# Nanobody variants against a Streptomyces peptidoglycan-binding protein

Target, a peptidoglycan-binding protein from Streptomyces: MTTRLGLLAAAVAVITGGLSTTADASPAAATLQYGSQGYGVKCVQEAVNDWAWRTGRGWPLSVDGGFGSGTRTWVKKFQSASGVSADGVVGQQTGNSVLANLQGDSTWRHDCYDYVPSTHG

Starting nanobody: QVQLQESGGGVVGPGGSLRLACAFSGRTSSIIVMAWFRQTPGEERDFVAAIYMSSGSTSYGDFVEGRFTITRDNAKNTVNLQMNFLKPEDTADYYCAAAVRTSDHSAKNYWGQGTQVTVSS

The two are predicted to dock like this:
């Protein structure tokens, strides 16, 4: 039983991997960018809003799961503030910051782990 | 649906004051944030001030520097922006916005049509 729980943990790590060299396997760990749709995009939008509130930028985005031009603009601002490349594309580095900005709600952040690329599984 | 109507814009000399109001109606119990943004032609909207409707917690853009105060009037369903010590740099269209929680992990932002503030020497 415990060895199978270890295998489940390894399977979870594979599931959280993307197509990158870090072996993220989760479908939601795929890059999120202009045109993306779904729960991972909602996670990005909520995290950007949480960051915007805490940093005196308001609550700028609808949380609708559609990665449109407004979301891309605000992801670029978020990236610049986070010290990562401001390309509007949520890869693993940006995703680390996204998940960090969902602090204070462990259920919400737990759910987003499967849908946002990151280096931490 | 939420409807927003701004008022109180006008022309004032440097150092003067104006009070903007935003009347909100519709499904107002689901509003999580009321905010003010401003925009000059050819530029992106700048965050001015926001208030969490549940707690009354407020946030301000850096350029405000203590000169503006956002308040709410629950009896009138308005939020107000008191603007003091106005500078020519404060000249802009001022927009009211509402972030409305539509489900557990969804929110929609609504915008008013704007009210012009002109600070002329």
């Amino acid at each position: 039983m415990t060895t199978r729980l270890g295998l489940l943990a390894a399977a979870v790590a594979v599931i959280t991997g993307g197509l990158s060299t870090t072996a993220d396997a989760s479908p939601a760990a795929a890059t999120l960018q202009y045109g993306s749709q779904g729960y991972g995009v909602k996670c990005v939008q909520e995290a950007v809003n949480d960051w915007a509130w805490r940093t005196g930028r308001g609550w700028p985005l609808s949380v609708d799961g559609g990665f449109g031009s407004g979301t891309r603009t605000w992801v670029k601002k978020f990236q610049s503030a986070s010290g990562v490349s401001a390309d509007g594309v949520v890869g693993q580095q940006t995703g680390n910051s996204v998940l960090a900005n969902l602090q204070g709600d462990s259920t919400w952040r737990h759910d987003c782990y499967d849908y946002v690329p990151s280096t931490h599984g | 649906q939420v409807q927003l109507q701004e008022s109180g814009g006008g022309v004032v000399g440097p150092g003067g004051s104006l009070r903007l109001a935003c009347a909100f109606s519709g499904r107002t119990s689901s509003i999580i944030v009321m905010a003010w943004f401003r925009q000059t032609p050819g530029e992106e909207r700048d965050f001015v001030a926001a208030i969490y409707m549940s707690s009354g917690s407020t946030s301000y853009g850096d350029f405000v520097e203590g000169r503006f105060t956002i308040t709410r009037d629950n009896a009138k369903n308005t939020v107000n922006l008191q603007m003091n010590f106005l500078k020519p740099e404060d000249t802009a269209d001022y927009y009211c916005a509402a972030a409305v929680r539509t489900s557990d992990h969804s929110a929609k932002n609504y915008w008013g049509q704007g009210t012009q503030v002109t600070v002329s020497s």

The site combines helical residues of the target with a loop running from G56 to D64. The nanobody's CDR1 and CDR2 gather around target W53 and W59, while CDR3 follows the loop backbone and reaches target Y39, K42, E46 and W108. From the framework, F47 lies against target G56, R57 and G58, and E44 forms a salt bridge with target K77.

All structures here are model-generated, and their effects on binding are predicted, not measured. Each mutant is built on and compared with the template, the best design so far. Numbering is sequential along each chain and follows no antibody scheme.

## Y52F

Y52 in CDR2 rests against target W53. With its hydroxyl removed, the mutant ranks lower. F52 touches both target W53 and W59, but binder I32 loses its contact with W59 and V33 its contact with W53. The ring may settle at the expense of CDR1 packing.

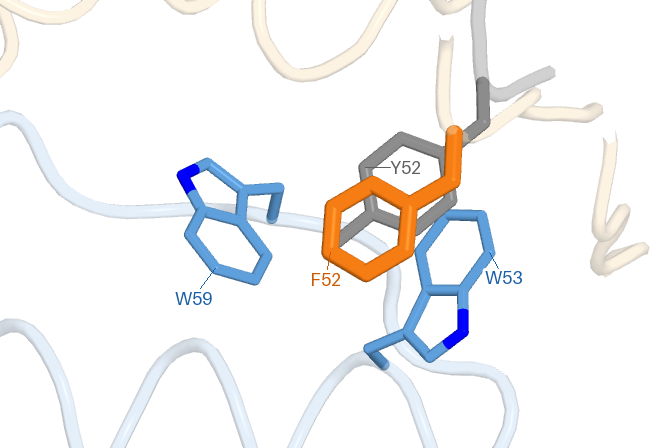
Y52F beside target W53 and W59, with the old side chain gray, the new one orange and target residues blue. Each close-up shows one of several predicted models, with close polar atoms joined by dashes; a bond that most other predictions lack is treated as absent in the text.

## A107L

A107 in CDR3 touches target V63, and their backbones share a hydrogen bond. Leucine here is predicted to be strongly deleterious. No reliable pose emerges, possibly because the larger side chain crowds a spot where the two backbones run close.

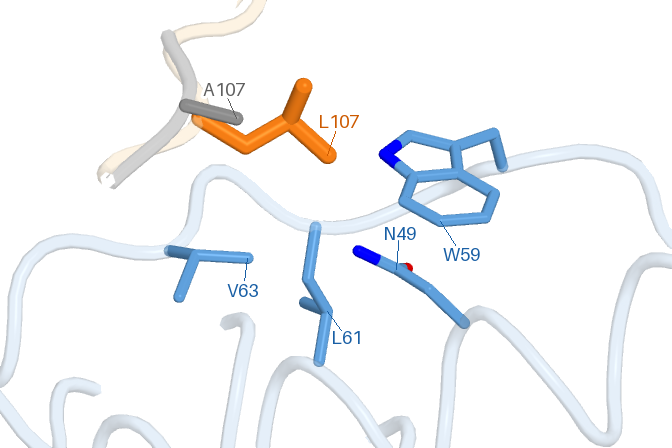
A107L laid onto the template's pose, with target N49, W59, L61 and V63.

## N109Y

N109 in CDR3 hydrogen-bonds to the backbone of target W59 and P60, and through its own backbone to target S62. The change to tyrosine is predicted to be neutral and is not kept. Y109 retains the W59 bond and packs against that residue, while new hydrogen bonds join binder Y52 to target W59 and the binder D104 backbone to target K42. These gains may offset the loss of the P60 and S62 bonds and of binder E44's salt bridge.

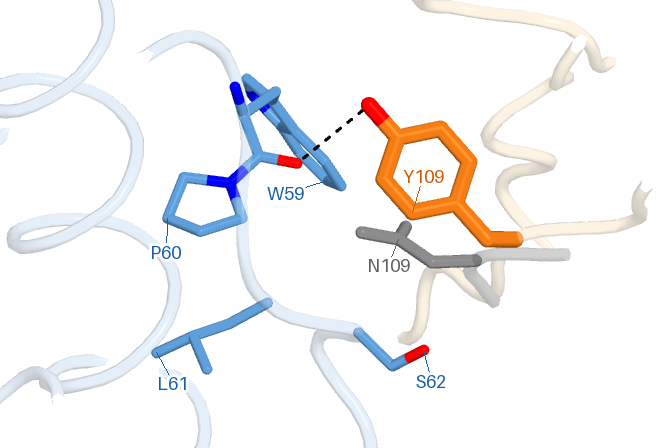
N109Y with target W59, P60, L61 and S62.

## H105G

H105 in CDR3 hydrogen-bonds to target Y39 and sits against both Y39 and W108. The glycine mutant scores far below the template and cannot be placed with confidence. Losing the ring probably removes an aromatic anchor, and glycine may also loosen CDR3.

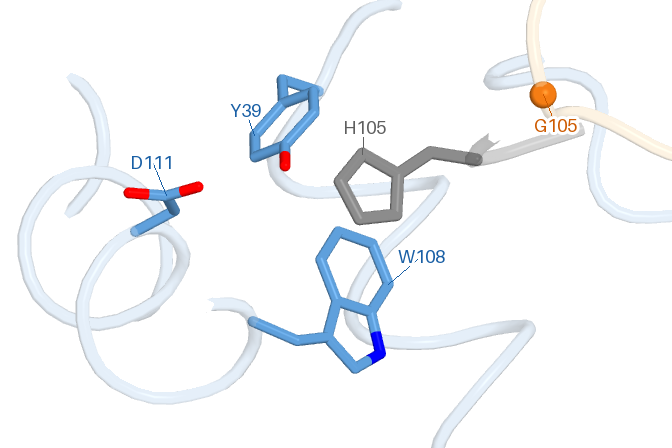
H105G overlaid on the template's pose, with target Y39, W108 and D111.

## S106E

S106 in CDR3 forms a hydrogen bond with target K42. With glutamate, predicted affinity is much lower, and the binding pose is uncertain. Although a carboxylate could pair with the lysine, nearby target D64 may repel it.

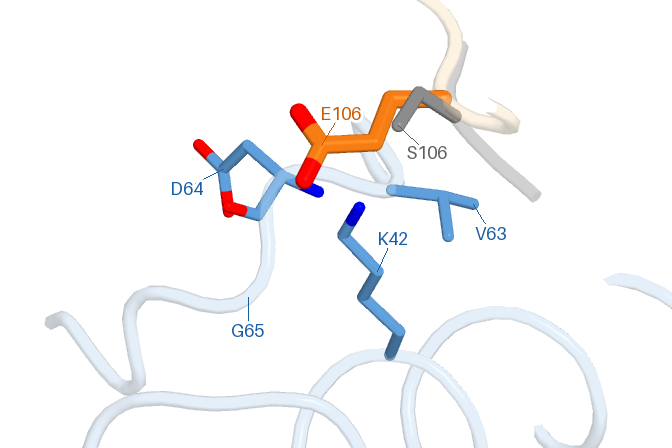
S106E laid onto the template's pose, with target K42, V63, D64 and G65.

## N109S

Serine shortens binder N109, whose amide reaches the backbone of target W59 and P60. This mutant ranks far lower and yields no dependable pose. Since tyrosine is tolerated, reach may matter more than the amide itself: serine is probably too short to meet the loop.

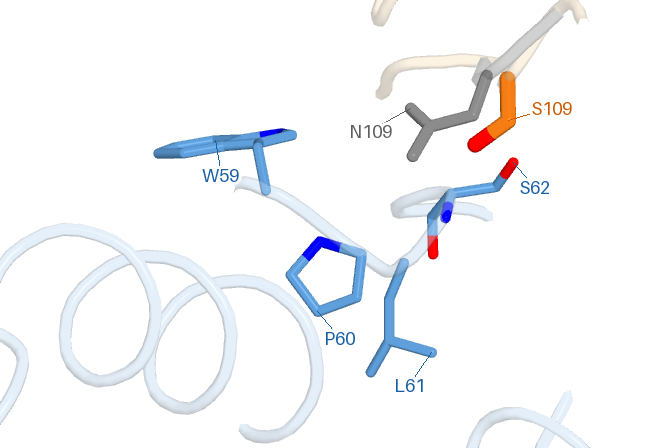
N109S overlaid on the template's pose, with target W59, P60, L61 and S62.

## V33M

V33 in CDR1 contacts target W53 and W59. Methionine is predicted to be deleterious. It touches the same two tryptophans, so the contacts do not explain the drop, though ordering a longer, flexible side chain may carry a cost.

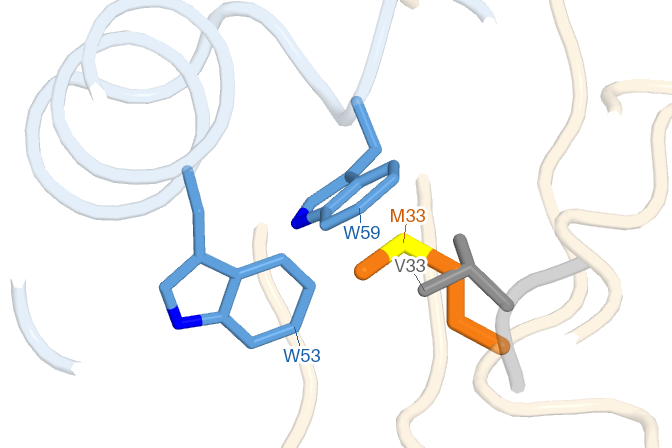
V33M with target W53 and W59.

## Y52K

Lysine replaces binder Y52, whose ring lies against target W53. The mutant scores above the template and takes its place. K52 still packs against W53, and no new contact accounts for the gain. Lysine may suit this spot because its methylenes can lie along an indole while its charge interacts with the ring face.

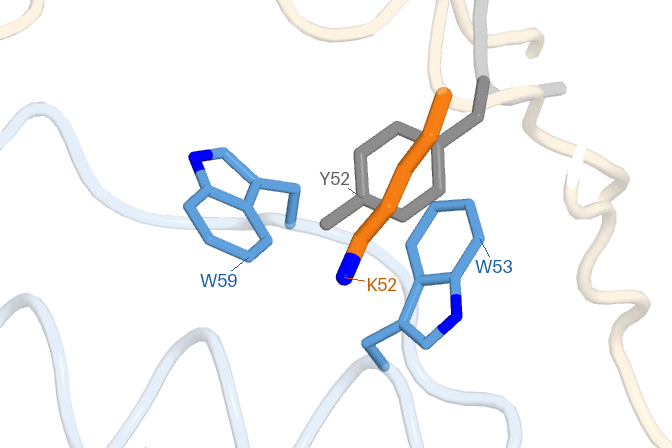
Y52K with target W53 and W59.

## A107L alongside K52

Leucine again replaces binder A107, the backbone partner of target V63, now with K52 present. Predicted affinity is far lower. This time there is a pose, in which L107 keeps the backbone bond and touches target W59 as well as V63. The extra packing apparently does not repay the strain of fitting a bulky group here.

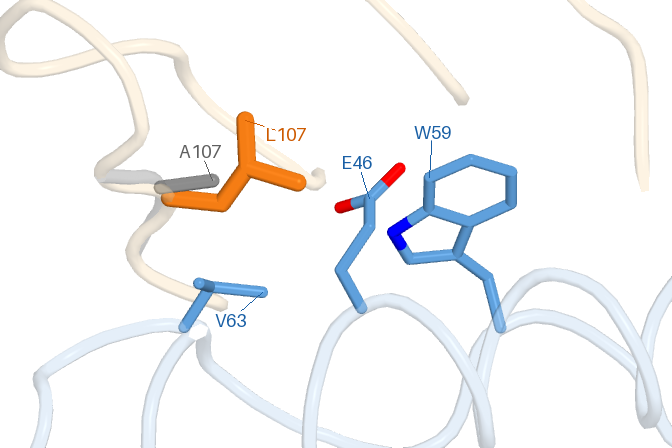
A107L with target E46, W59 and V63.

## A50E

A50 in CDR2 presents its methyl group to target W53. The glutamate mutant ranks lower. E50 gains a hydrogen bond to W53 and a salt bridge with target R54, but it approaches the like charge of target D50, and the nanobody adopts a different pose. Repulsion and repositioning may outweigh the new bonds.

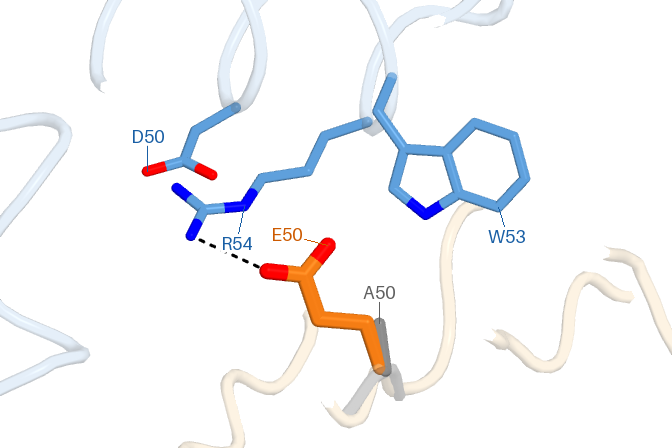
A50E with target D50, W53 and R54, the old binder laid onto the new pose.

## S57E and A107T

S57 in CDR2 only grazes target W53, while binder A107 has its packing contact and backbone bond with target V63. Together, glutamate at 57 and threonine at 107 are predicted to be beneficial, and both enter the template. E57 lies against W53 and hydrogen-bonds to it. T107 keeps the backbone pairing and adds a side-chain bond to the V63 backbone. Either change could be responsible, as neither is tested alone.

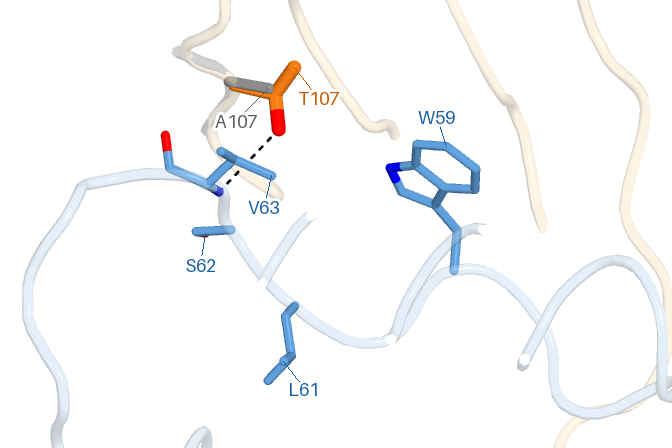
A107T with target W59, L61, S62 and V63.

## T107S

Binder T107 bonds to the target V63 backbone through both its main chain and its hydroxyl. Trimmed to serine, the mutant ranks higher and becomes the template. S107 retains only the backbone pairing, so the gain comes despite a lost bond. Removing the methyl branch plausibly eases a tight fit.

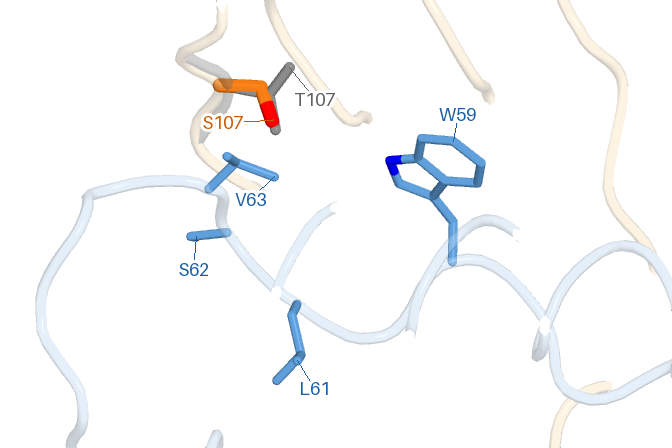
T107S with target W59, L61, S62 and V63.

## S106L

Leucine replaces binder S106, the hydrogen-bond partner of target K42. The mutant scores below the template. L106 gives up that bond and leans on target K42 and D64, where a branched hydrocarbon may fit poorly between charged side chains.

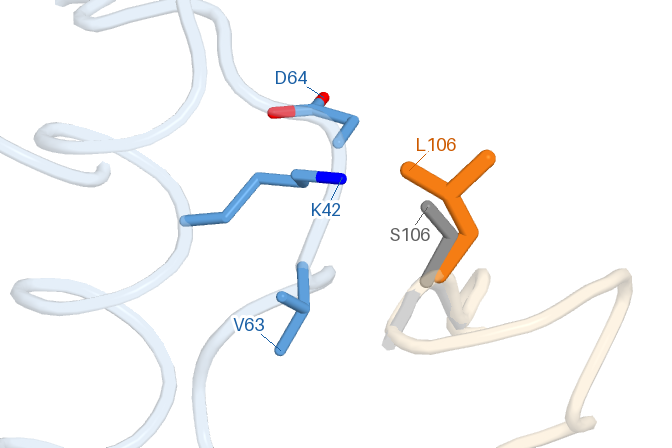
S106L with target K42, V63 and D64.

## K108Q

K108 in CDR3 makes only glancing contact with target S62. Glutamine leaves predicted affinity about the same, and the template keeps lysine. Q108 does hydrogen-bond to S62, but that bond may merely replace one with water.

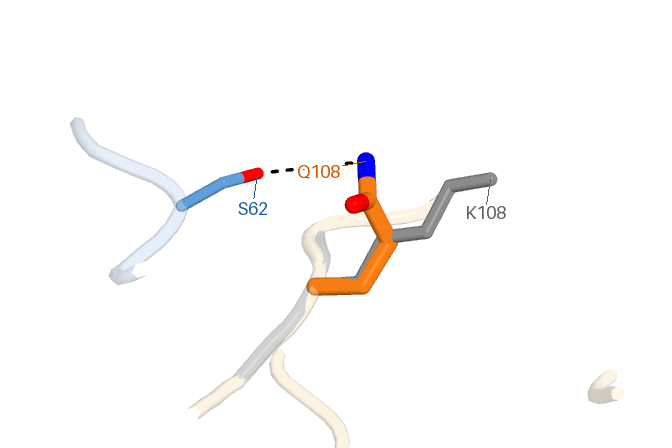
K108Q with target S62.

## S106M

Methionine takes the place of binder S106 and its hydroxyl, which bonds to target K42. The change is predicted to be neutral, so serine stays. Like leucine, M106 packs against target K42 and D64, and the contacts do not distinguish the two. Its unbranched chain may adapt well enough to make up for the missing bond.

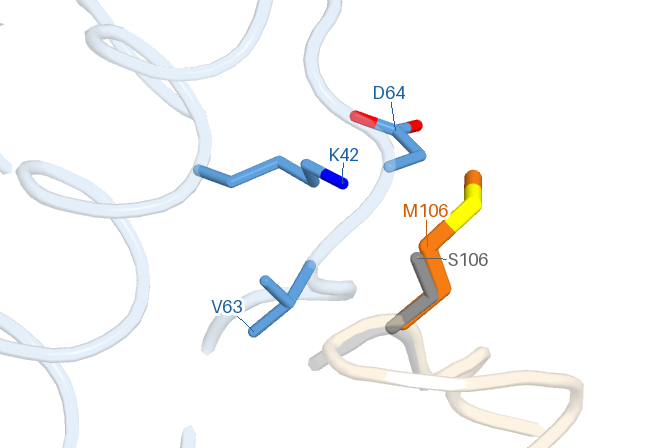
S106M with target K42, V63 and D64.

## S107N

Binder S107 meets target V63 through the backbone pairing alone. With asparagine, the mutant ranks lower. N107 preserves that pairing, packs against V63 and adds a hydrogen bond to target W59. As with leucine, added size seems to cost more than the extra contacts return.

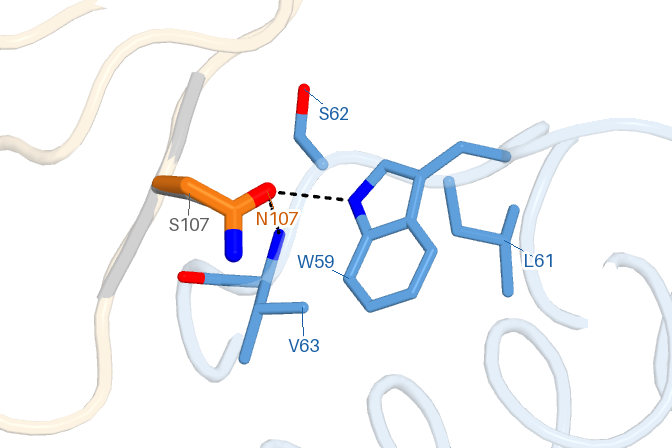
S107N with target W59, L61, S62 and V63.

## Y52K, S57E and A107S together

The best design carries these three changes and ranks far higher than the starting nanobody.

Its sequence: QVQLQESGGGVVGPGGSLRLACAFSGRTSSIIVMAWFRQTPGEERDFVAAIKMSSGETSYGDFVEGRFTITRDNAKNTVNLQMNFLKPEDTADYYCAAAVRTSDHSSKNYWGQGTQVTVSS

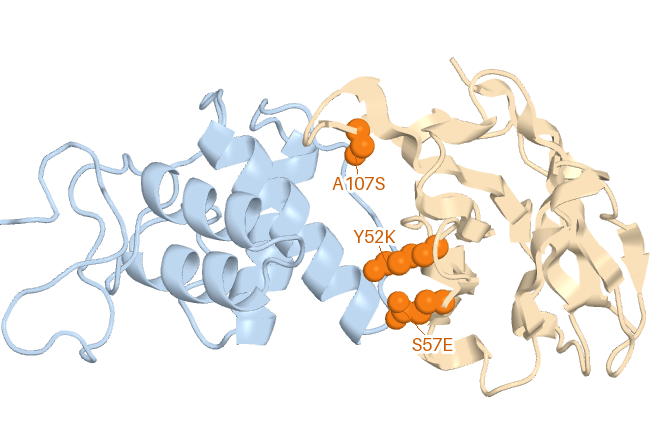
The final complex, with the target pale blue, the binder pale orange and the side chains of Y52K, S57E and A107S as orange spheres.

## What the target wants from a binder

The confidently modelled final interface centres on target W53 and the loop that follows it. Binder A50, K52, E57 and S59 surround W53, and V33 covers target W59. The predictions favor lysine over tyrosine or phenylalanine at 52, valine over methionine at 33, and alanine over glutamate at 50. Glutamate at 57 fits, though its separate contribution is unknown. Framework F47 and E44 keep their contacts with target G56–G58 and K77, respectively, but are not varied.

In CDR3, the predictions favor keeping H105, which still rests on target W108, and a residue at 109 long enough to bond to the target W59 backbone, either asparagine or tyrosine. Position 106 accepts serine or methionine beside target K42, and 108 takes lysine or glutamine. Position 107 does best with a small side chain, serine in the top design, where the backbone pairs with target V63. The CDR3 changes to avoid are glycine at 105, glutamate or leucine at 106, serine at 109, and leucine or asparagine at 107, even where the model shows them adding contacts.